# A helical minibinder against phosphohistidine phosphatase

The target is a phosphohistidine phosphatase from Chitinophagaceae, possibly one domain of the full protein.

Target sequence: MKSIYVVRHAKSSWGDLTLPDFDRPLNDRGQRNAPEMAQRLLQKGVAIDLFVSSTAKRALQTAMHFARAYQQPAEVIQLHEELYHAPASVYSDVISTLDDKASSVAIFGHNPGISFFVNELCSTRIDEMPTCGVFAVSAPISHWADFPAATKSFLFFERP

Starting design: FKVTAPEFRKQFIQLLERGASAREIMGLADKFLKAANPKSQAEIFGVWTDLEEAIDDHFEEERQ

Backbone model:
Amino acid sequence: MKSIYVVRHAKSSWGDLTLPDFDRPLNDRGQRNAPEMAQRLLQKGVAIDLFVSSTAKRALQTAMHFARAYQQPAEVIQLHEELYHAPASVYSDVISTLDDKASSVAIFGHNPGISFFVNELCSTRIDEMPTCGVFAVSAPISHWADFPAATKSFLFFERP
Amino acid sequence: FKVTAPEFRKQFIQLLERGASAREIMGLADKFLKAANPKSQAEIFGVWTDLEEAIDDHFEEERQ
């Protein structure tokens, strides 16, 4: 059994217009929401073995808050540049390459592609993935390479 | 319609002005990205990024 926790980055700052989009950090609300969501997952008994993130600053900062809540250093976060501005298929491709020793993975990304991705996973549909939203599924697989074709079961959808 | 970043921006602003739902806004993005070639897709993702604050503010208002 393997589980994926699909996370849209927490709310970002528009306070410094000189920054490229890639470099926009979390705002104060995002800085609060990210650790609060991670604590909610811990309270639900959610384990996370691997953190996979877009390299965009807002996604990485969100992943760092989750890793910290799970008592893991930021260095364990696996970075994938292709998740920035990614269509849904790229999320599936990245997941298919993950280390099979990981059983529960959080993946951090961006709209609109992340919304299209979660709506492809199972019969449960959402209108859109909100900032710091978590959409969770499991699959009866032993290898991440089997994830794209596997039947997924909906676990939960948490929003801040 | 034309599958271009300027046309996507134009239709998106029209949706915002009439108070469109999250479903309608995501539907517009799906329609354009599905029809676009790779160059146009990249440009449309750029438009989304430019408008993301307004999009998120709109989604939050809708949930109230």

The 64-residue binder sits on the target through its second and third helices. Binder Met26, Asp30, Phe45 and Trp48 cover a largely nonpolar patch around target Pro87, Pro112 and Phe116. Further along helix 3, binder Glu52, Asp56 and Glu60 meet a basic cluster of target Arg8, Lys11, Arg24, Arg29 and Arg58. Binder Arg23 and Arg63 pair with target Asp127 and Glu128, respectively.

All structures and effects here are computed, not measured, with each outcome resting on a model's assessment of the predicted interface. Each variant is compared with the template, the best design up to that point.

## Helix 3 and the neighboring face of helix 2

T49S removes a methyl group from a helix 3 threonine that touches target Asp21 and hydrogen-bonds to His85. The predicted verdict is beneficial. Serine keeps the hydrogen bond, so threonine's branched shape may be an awkward fit here. T49S joins the template.

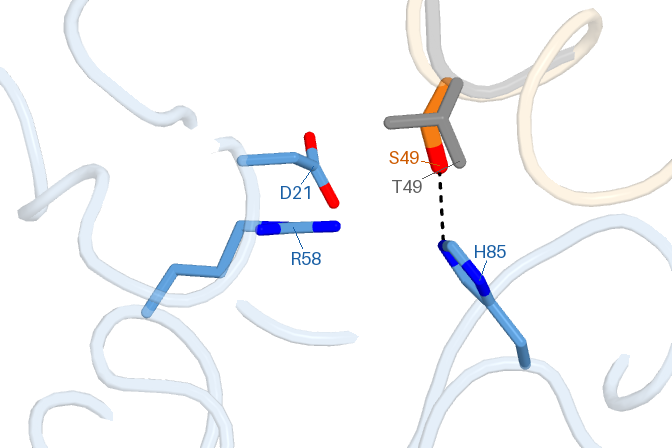
T49S is shown with the old side chain in gray, the new one in orange, and target Asp21, Arg58 and His85 in blue. These views use one predicted model apiece and draw its polar contacts as dashes; the discussion ignores those that don't recur across predictions.

Consider R63Y, at the end of helix 3, where arginine pairs with target Glu128 but also lies near the like-charged Arg159. It hurts predicted binding. Tyrosine rests against Arg159, and binder Glu60 pairs with target Lys11, but the bridge to Glu128 is gone. That bridge seems worth the nearby repulsion.

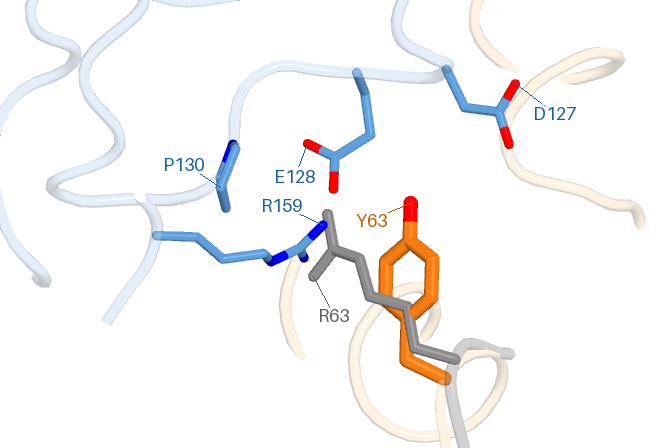
R63Y is shown with target Asp127, Glu128, Pro130 and Arg159.

D30E lengthens a helix 2 acid that lies against target Phe116. Under this mutation, modelled affinity hardly moves. Glutamate offers the same charge and the same contact, and the template keeps Asp30.

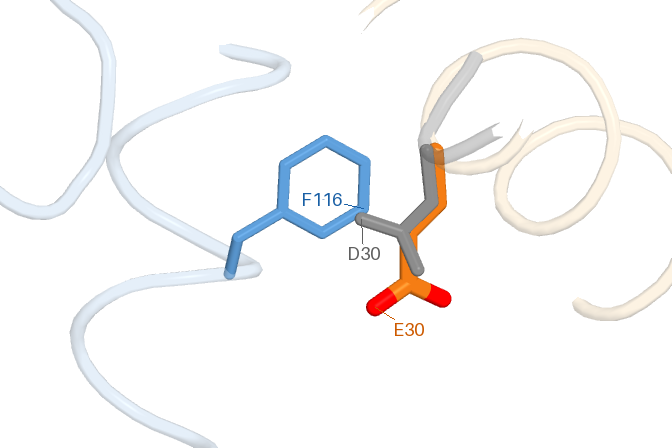
D30E is shown beside target Phe116.

D56W replaces a helix 3 aspartate that forms a salt bridge with target Arg8. In predicted binding, the template has a large advantage. The variant cannot be placed reliably on the target, probably because a bulky, neutral ring neither fits here nor balances the arginine's charge.

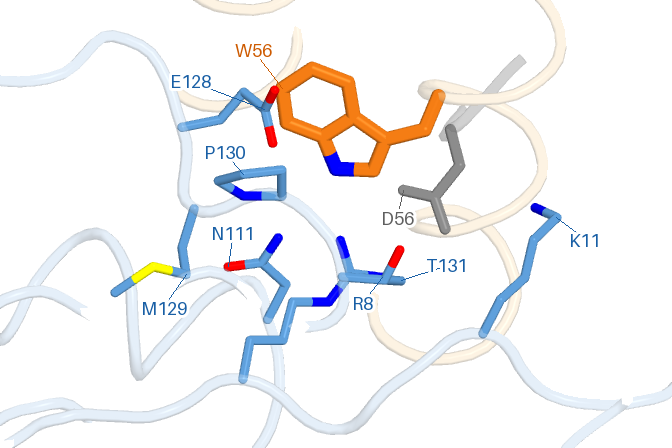
D56W is overlaid on the template's pose, with target Arg8, Lys11, Asn111, Glu128, Met129, Pro130 and Thr131.

A42Q extends an alanine early in helix 3 that has no consistent target contact. The computed effect is favorable. Glutamine hydrogen-bonds to the backbone of target His85, plausibly adding an anchor beyond alanine's reach. A42Q is carried forward with T49S.

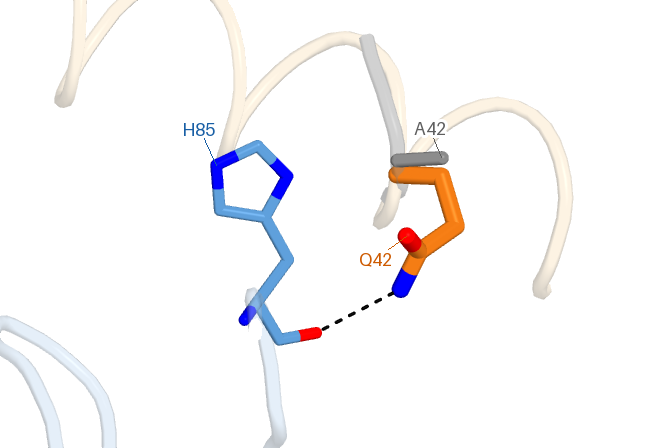
A42Q is shown beside target His85.

## Around target Trp14, His85 and Phe116

Next is D50W, at a helix 3 aspartate that only grazes target Trp14. It is predicted to hurt binding severely. No dependable bound arrangement emerges, and so slight an original contact does not explain the loss.

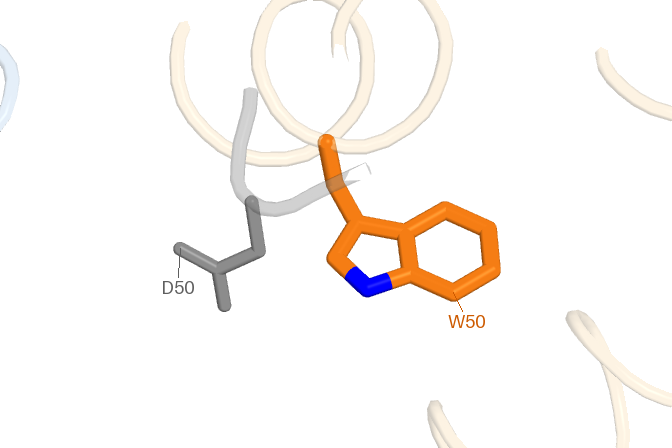
D50W is overlaid on the template's pose, with no target residue close enough to draw.

D30W puts an aromatic ring where the binder's aspartate meets target Phe116. With this change, expected affinity falls steeply. The model finds no convincing placement for the binder. Since glutamate is tolerated, tryptophan may simply be too bulky, although the missing charge could also matter.

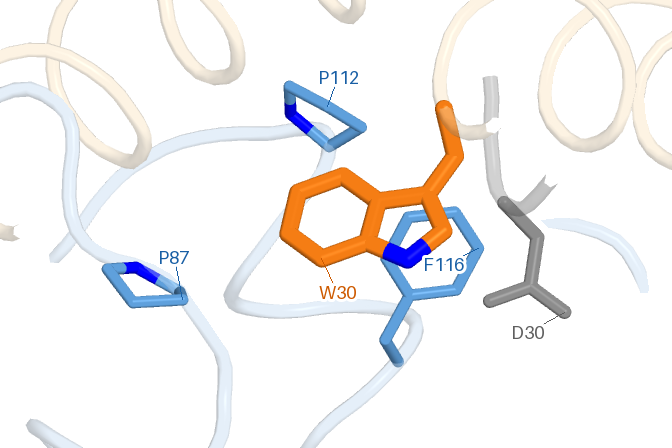
D30W is overlaid on the template's pose, with target Pro87, Pro112 and Phe116.

S49Q puts a longer polar side chain in place of the serine bonded to target His85. The predicted comparison favors the template. Glutamine touches target Asp21 and hydrogen-bonds to Arg58 and the Asn111 backbone, but gives up His85. The new bonds may not repay the cost of immobilizing a flexible amide and stripping away its water.

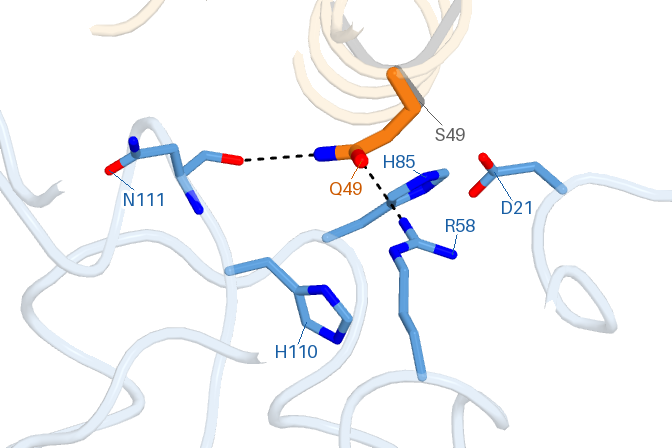
S49Q is shown with target Asp21, Arg58, His85, His110 and Asn111.

W48N shrinks the helix 3 tryptophan that covers target Asn111 and Pro112. The modelled verdict is strongly detrimental. The variant's position on the target becomes uncertain, likely because a small amide cannot replace a broad ring lying against proline.

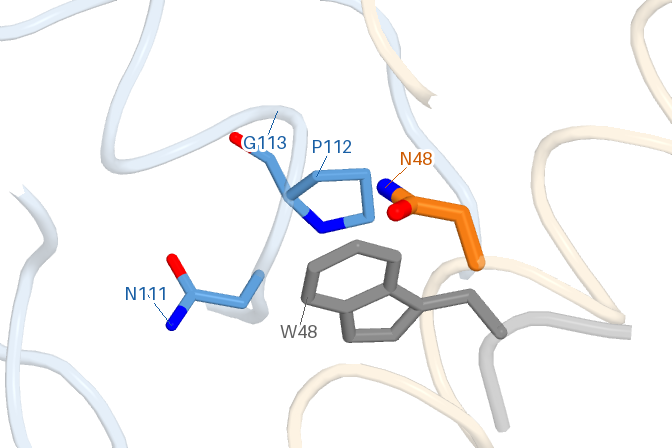
W48N is overlaid on the template's pose, with target Asn111, Pro112 and Gly113.

Take E53N, which shortens and neutralizes a helix 3 glutamate resting on target Trp14. It leaves predicted binding essentially unchanged. Asparagine keeps that contact, suggesting the charge is dispensable. Binder Glu52 gains a hydrogen bond to target His9, and binder Asp57 a salt bridge to target Lys11, without net benefit. The template keeps Glu53.

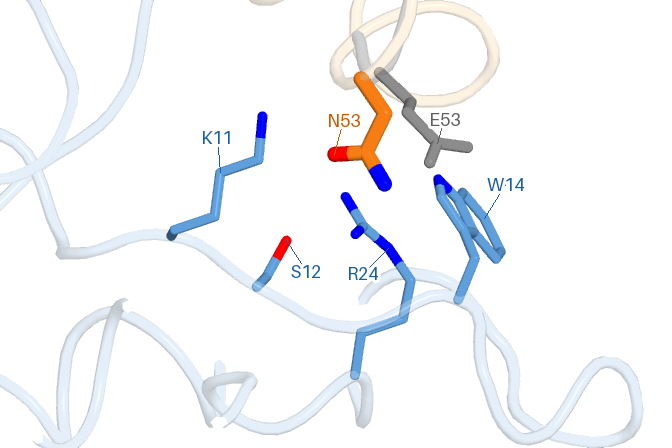
E53N is shown with target Lys11, Ser12, Trp14 and Arg24.

S49F exchanges the binder hydroxyl that bonds to target His85 for a phenyl ring. Computed affinity stays about level. The ring nestles against target Asp21, Tyr84, His85 and His110, and binder Gln42 makes further contact with His85. Packing apparently offsets the lost hydrogen bond, so size alone does not govern this position. Ser49 stays.

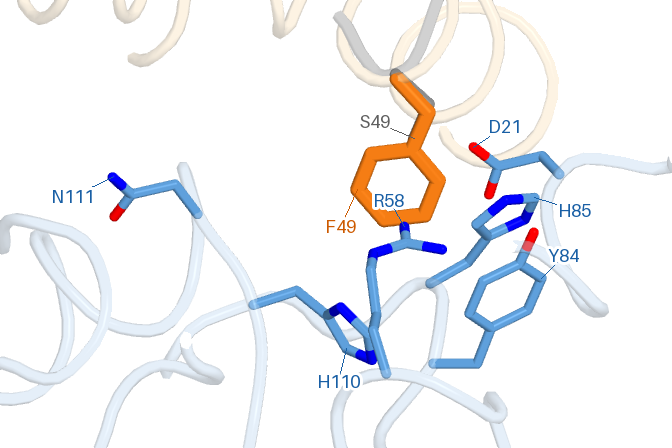
S49F is shown with target Asp21, Arg58, Tyr84, His85, His110 and Asn111.

M26I introduces branching at a helix 2 methionine that spans target Pro112, Phe116 and Glu128. The template leads by a wide margin in predicted binding. Isoleucine no longer reaches Pro112, and binder Ala29 loses target Phe116, while binder Ala22 and Leu33 pick up target Glu128 and Phe116, respectively. Methionine's length and flexibility probably help seat this helix.

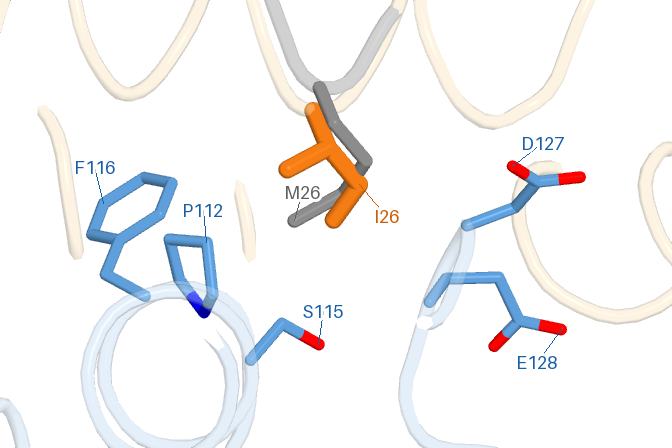
M26I is shown with target Pro112, Ser115, Phe116, Asp127 and Glu128.

D50V places a small hydrophobic residue where the binder's aspartate brushes target Trp14. The prediction is strongly unfavorable. Valine does lie against Trp14, and binder Trp48 and Asp57 gain polar contacts, but binder Ala29, Gln42 and Phe45 lose their respective contacts with target Phe116, His85 and Ala86. Both nonpolar replacements fare badly, suggesting that aspartate indirectly supports the binder's orientation.

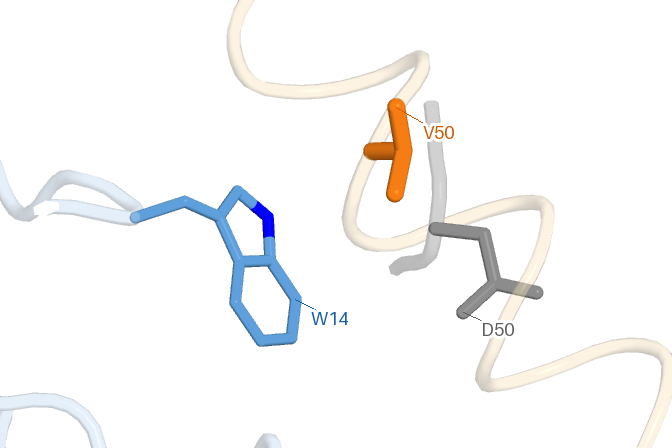
D50V is shown beside target Trp14.

## Helix 1, behind the contact face

Turn to F12L, at a helix 1 phenylalanine with no persistent target contact. It greatly helps predicted binding. Leucine also stays off the target, but binder Ser49 now hydrogen-bonds to and touches target Asp21, and its backbone bonds to target Trp14. Binder Glu53 stops packing against that tryptophan. Repacking within the binder may present helix 3 more favorably. F12L joins A42Q+T49S in the template.

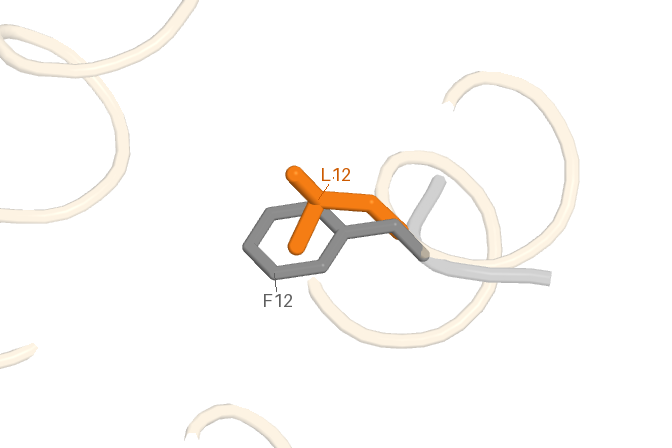
F12L is shown with no target residue near enough to draw.

## The patch at target Pro112 and Phe116

W48M substitutes a flexible, nonpolar chain for the binder ring on target Asn111 and Pro112. Under this mutation, predicted affinity drops sharply. Methionine holds only Pro112, while binder Ser49 loses target Asp21 and binder Glu60 loses target Lys11. Together with W48N, this suggests that the ring's breadth matters and hydrophobicity alone is insufficient.

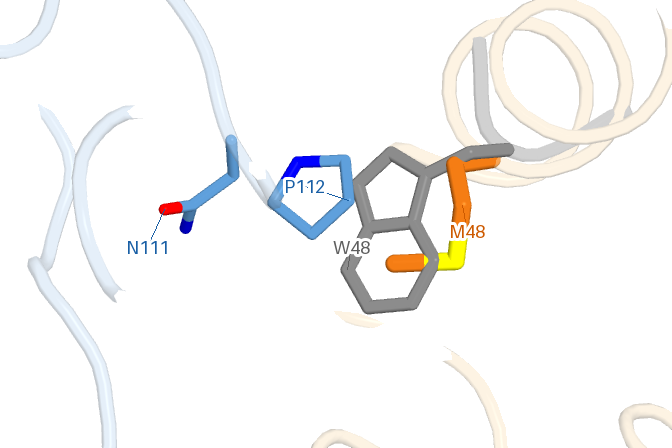
W48M is shown with target Asn111 and Pro112.

A29M enlarges a helix 2 alanine tucked against target Pro112 and Phe116. The computed advantage goes to the template. Methionine keeps both contacts and binder Leu33 reaches Phe116, but binder Trp48 loses target Asn111 and binder Glu52 loses its bond to target His9. The extra bulk may push helix 3 out of place.

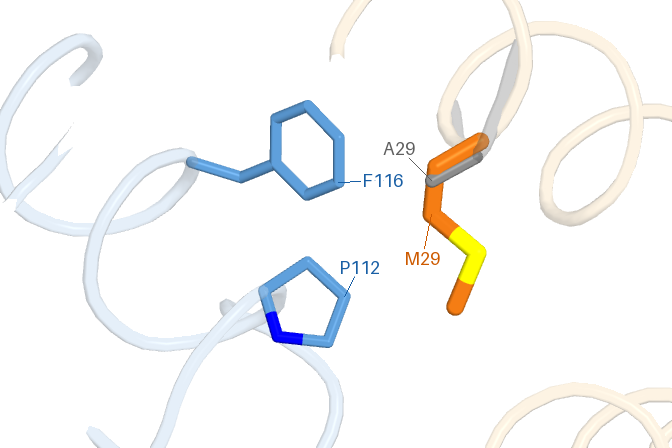
A29M is shown with target Pro112 and Phe116.

D30E, now on the F12L+A42Q+T49S template, again lengthens the acid next to target Phe116. The predicted verdict is inconsequential. Glutamate preserves the contact, and binder Arg63 stops packing against target Arg159 at no evident cost. Asp30 is retained.

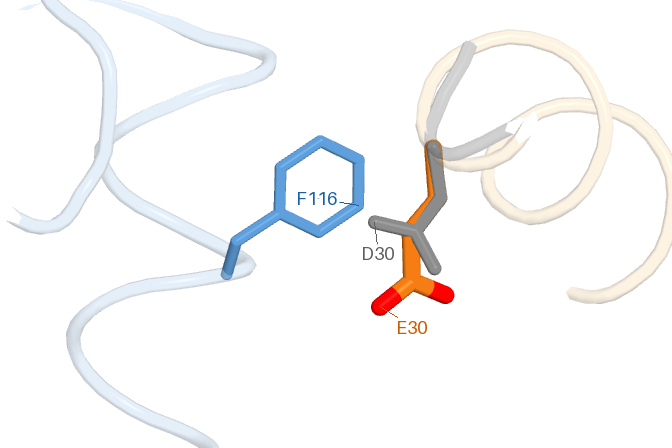
D30E is shown next to target Phe116.

## The whole interface

The best design overall is F12L+A42Q+T49S. It ranks far above the start, and its interface is predicted with confidence.

Final sequence: FKVTAPEFRKQLIQLLERGASAREIMGLADKFLKAANPKSQQEIFGVWSDLEEAIDDHFEEERQ

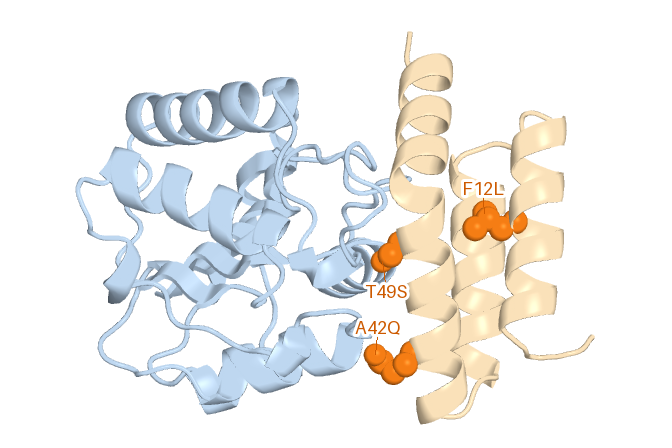
The final complex is shown with the target in pale blue, the binder in pale orange, and side chains that differ from the start as orange spheres.

Over target Pro112 and its neighbors, the predictions favor closely fitted nonpolar residues on the binder: a flexible methionine at 26, a small alanine at 29 and a broad tryptophan at 48. Binder Phe45 completes this patch but is untested. Near target His85, they favor glutamine at binder position 42 and serine or phenylalanine at 49, ahead of threonine or glutamine there. Behind the interface, leucine is much preferred to phenylalanine at 12.

The predictions also favor complementary charges, with binder Asp56 facing target Arg8 and binder Arg63 facing target Glu128. Binder Arg23, Glu52, Asp57 and Glu60 form further salt bridges, though no variant tests them. Position 30 accepts either acid, and 53 accepts asparagine. The changes to avoid, as modelled, are tryptophan at 30 or 56, nonpolar replacements for Asp50, isoleucine at 26, added bulk at 29 and loss of the ring at 48.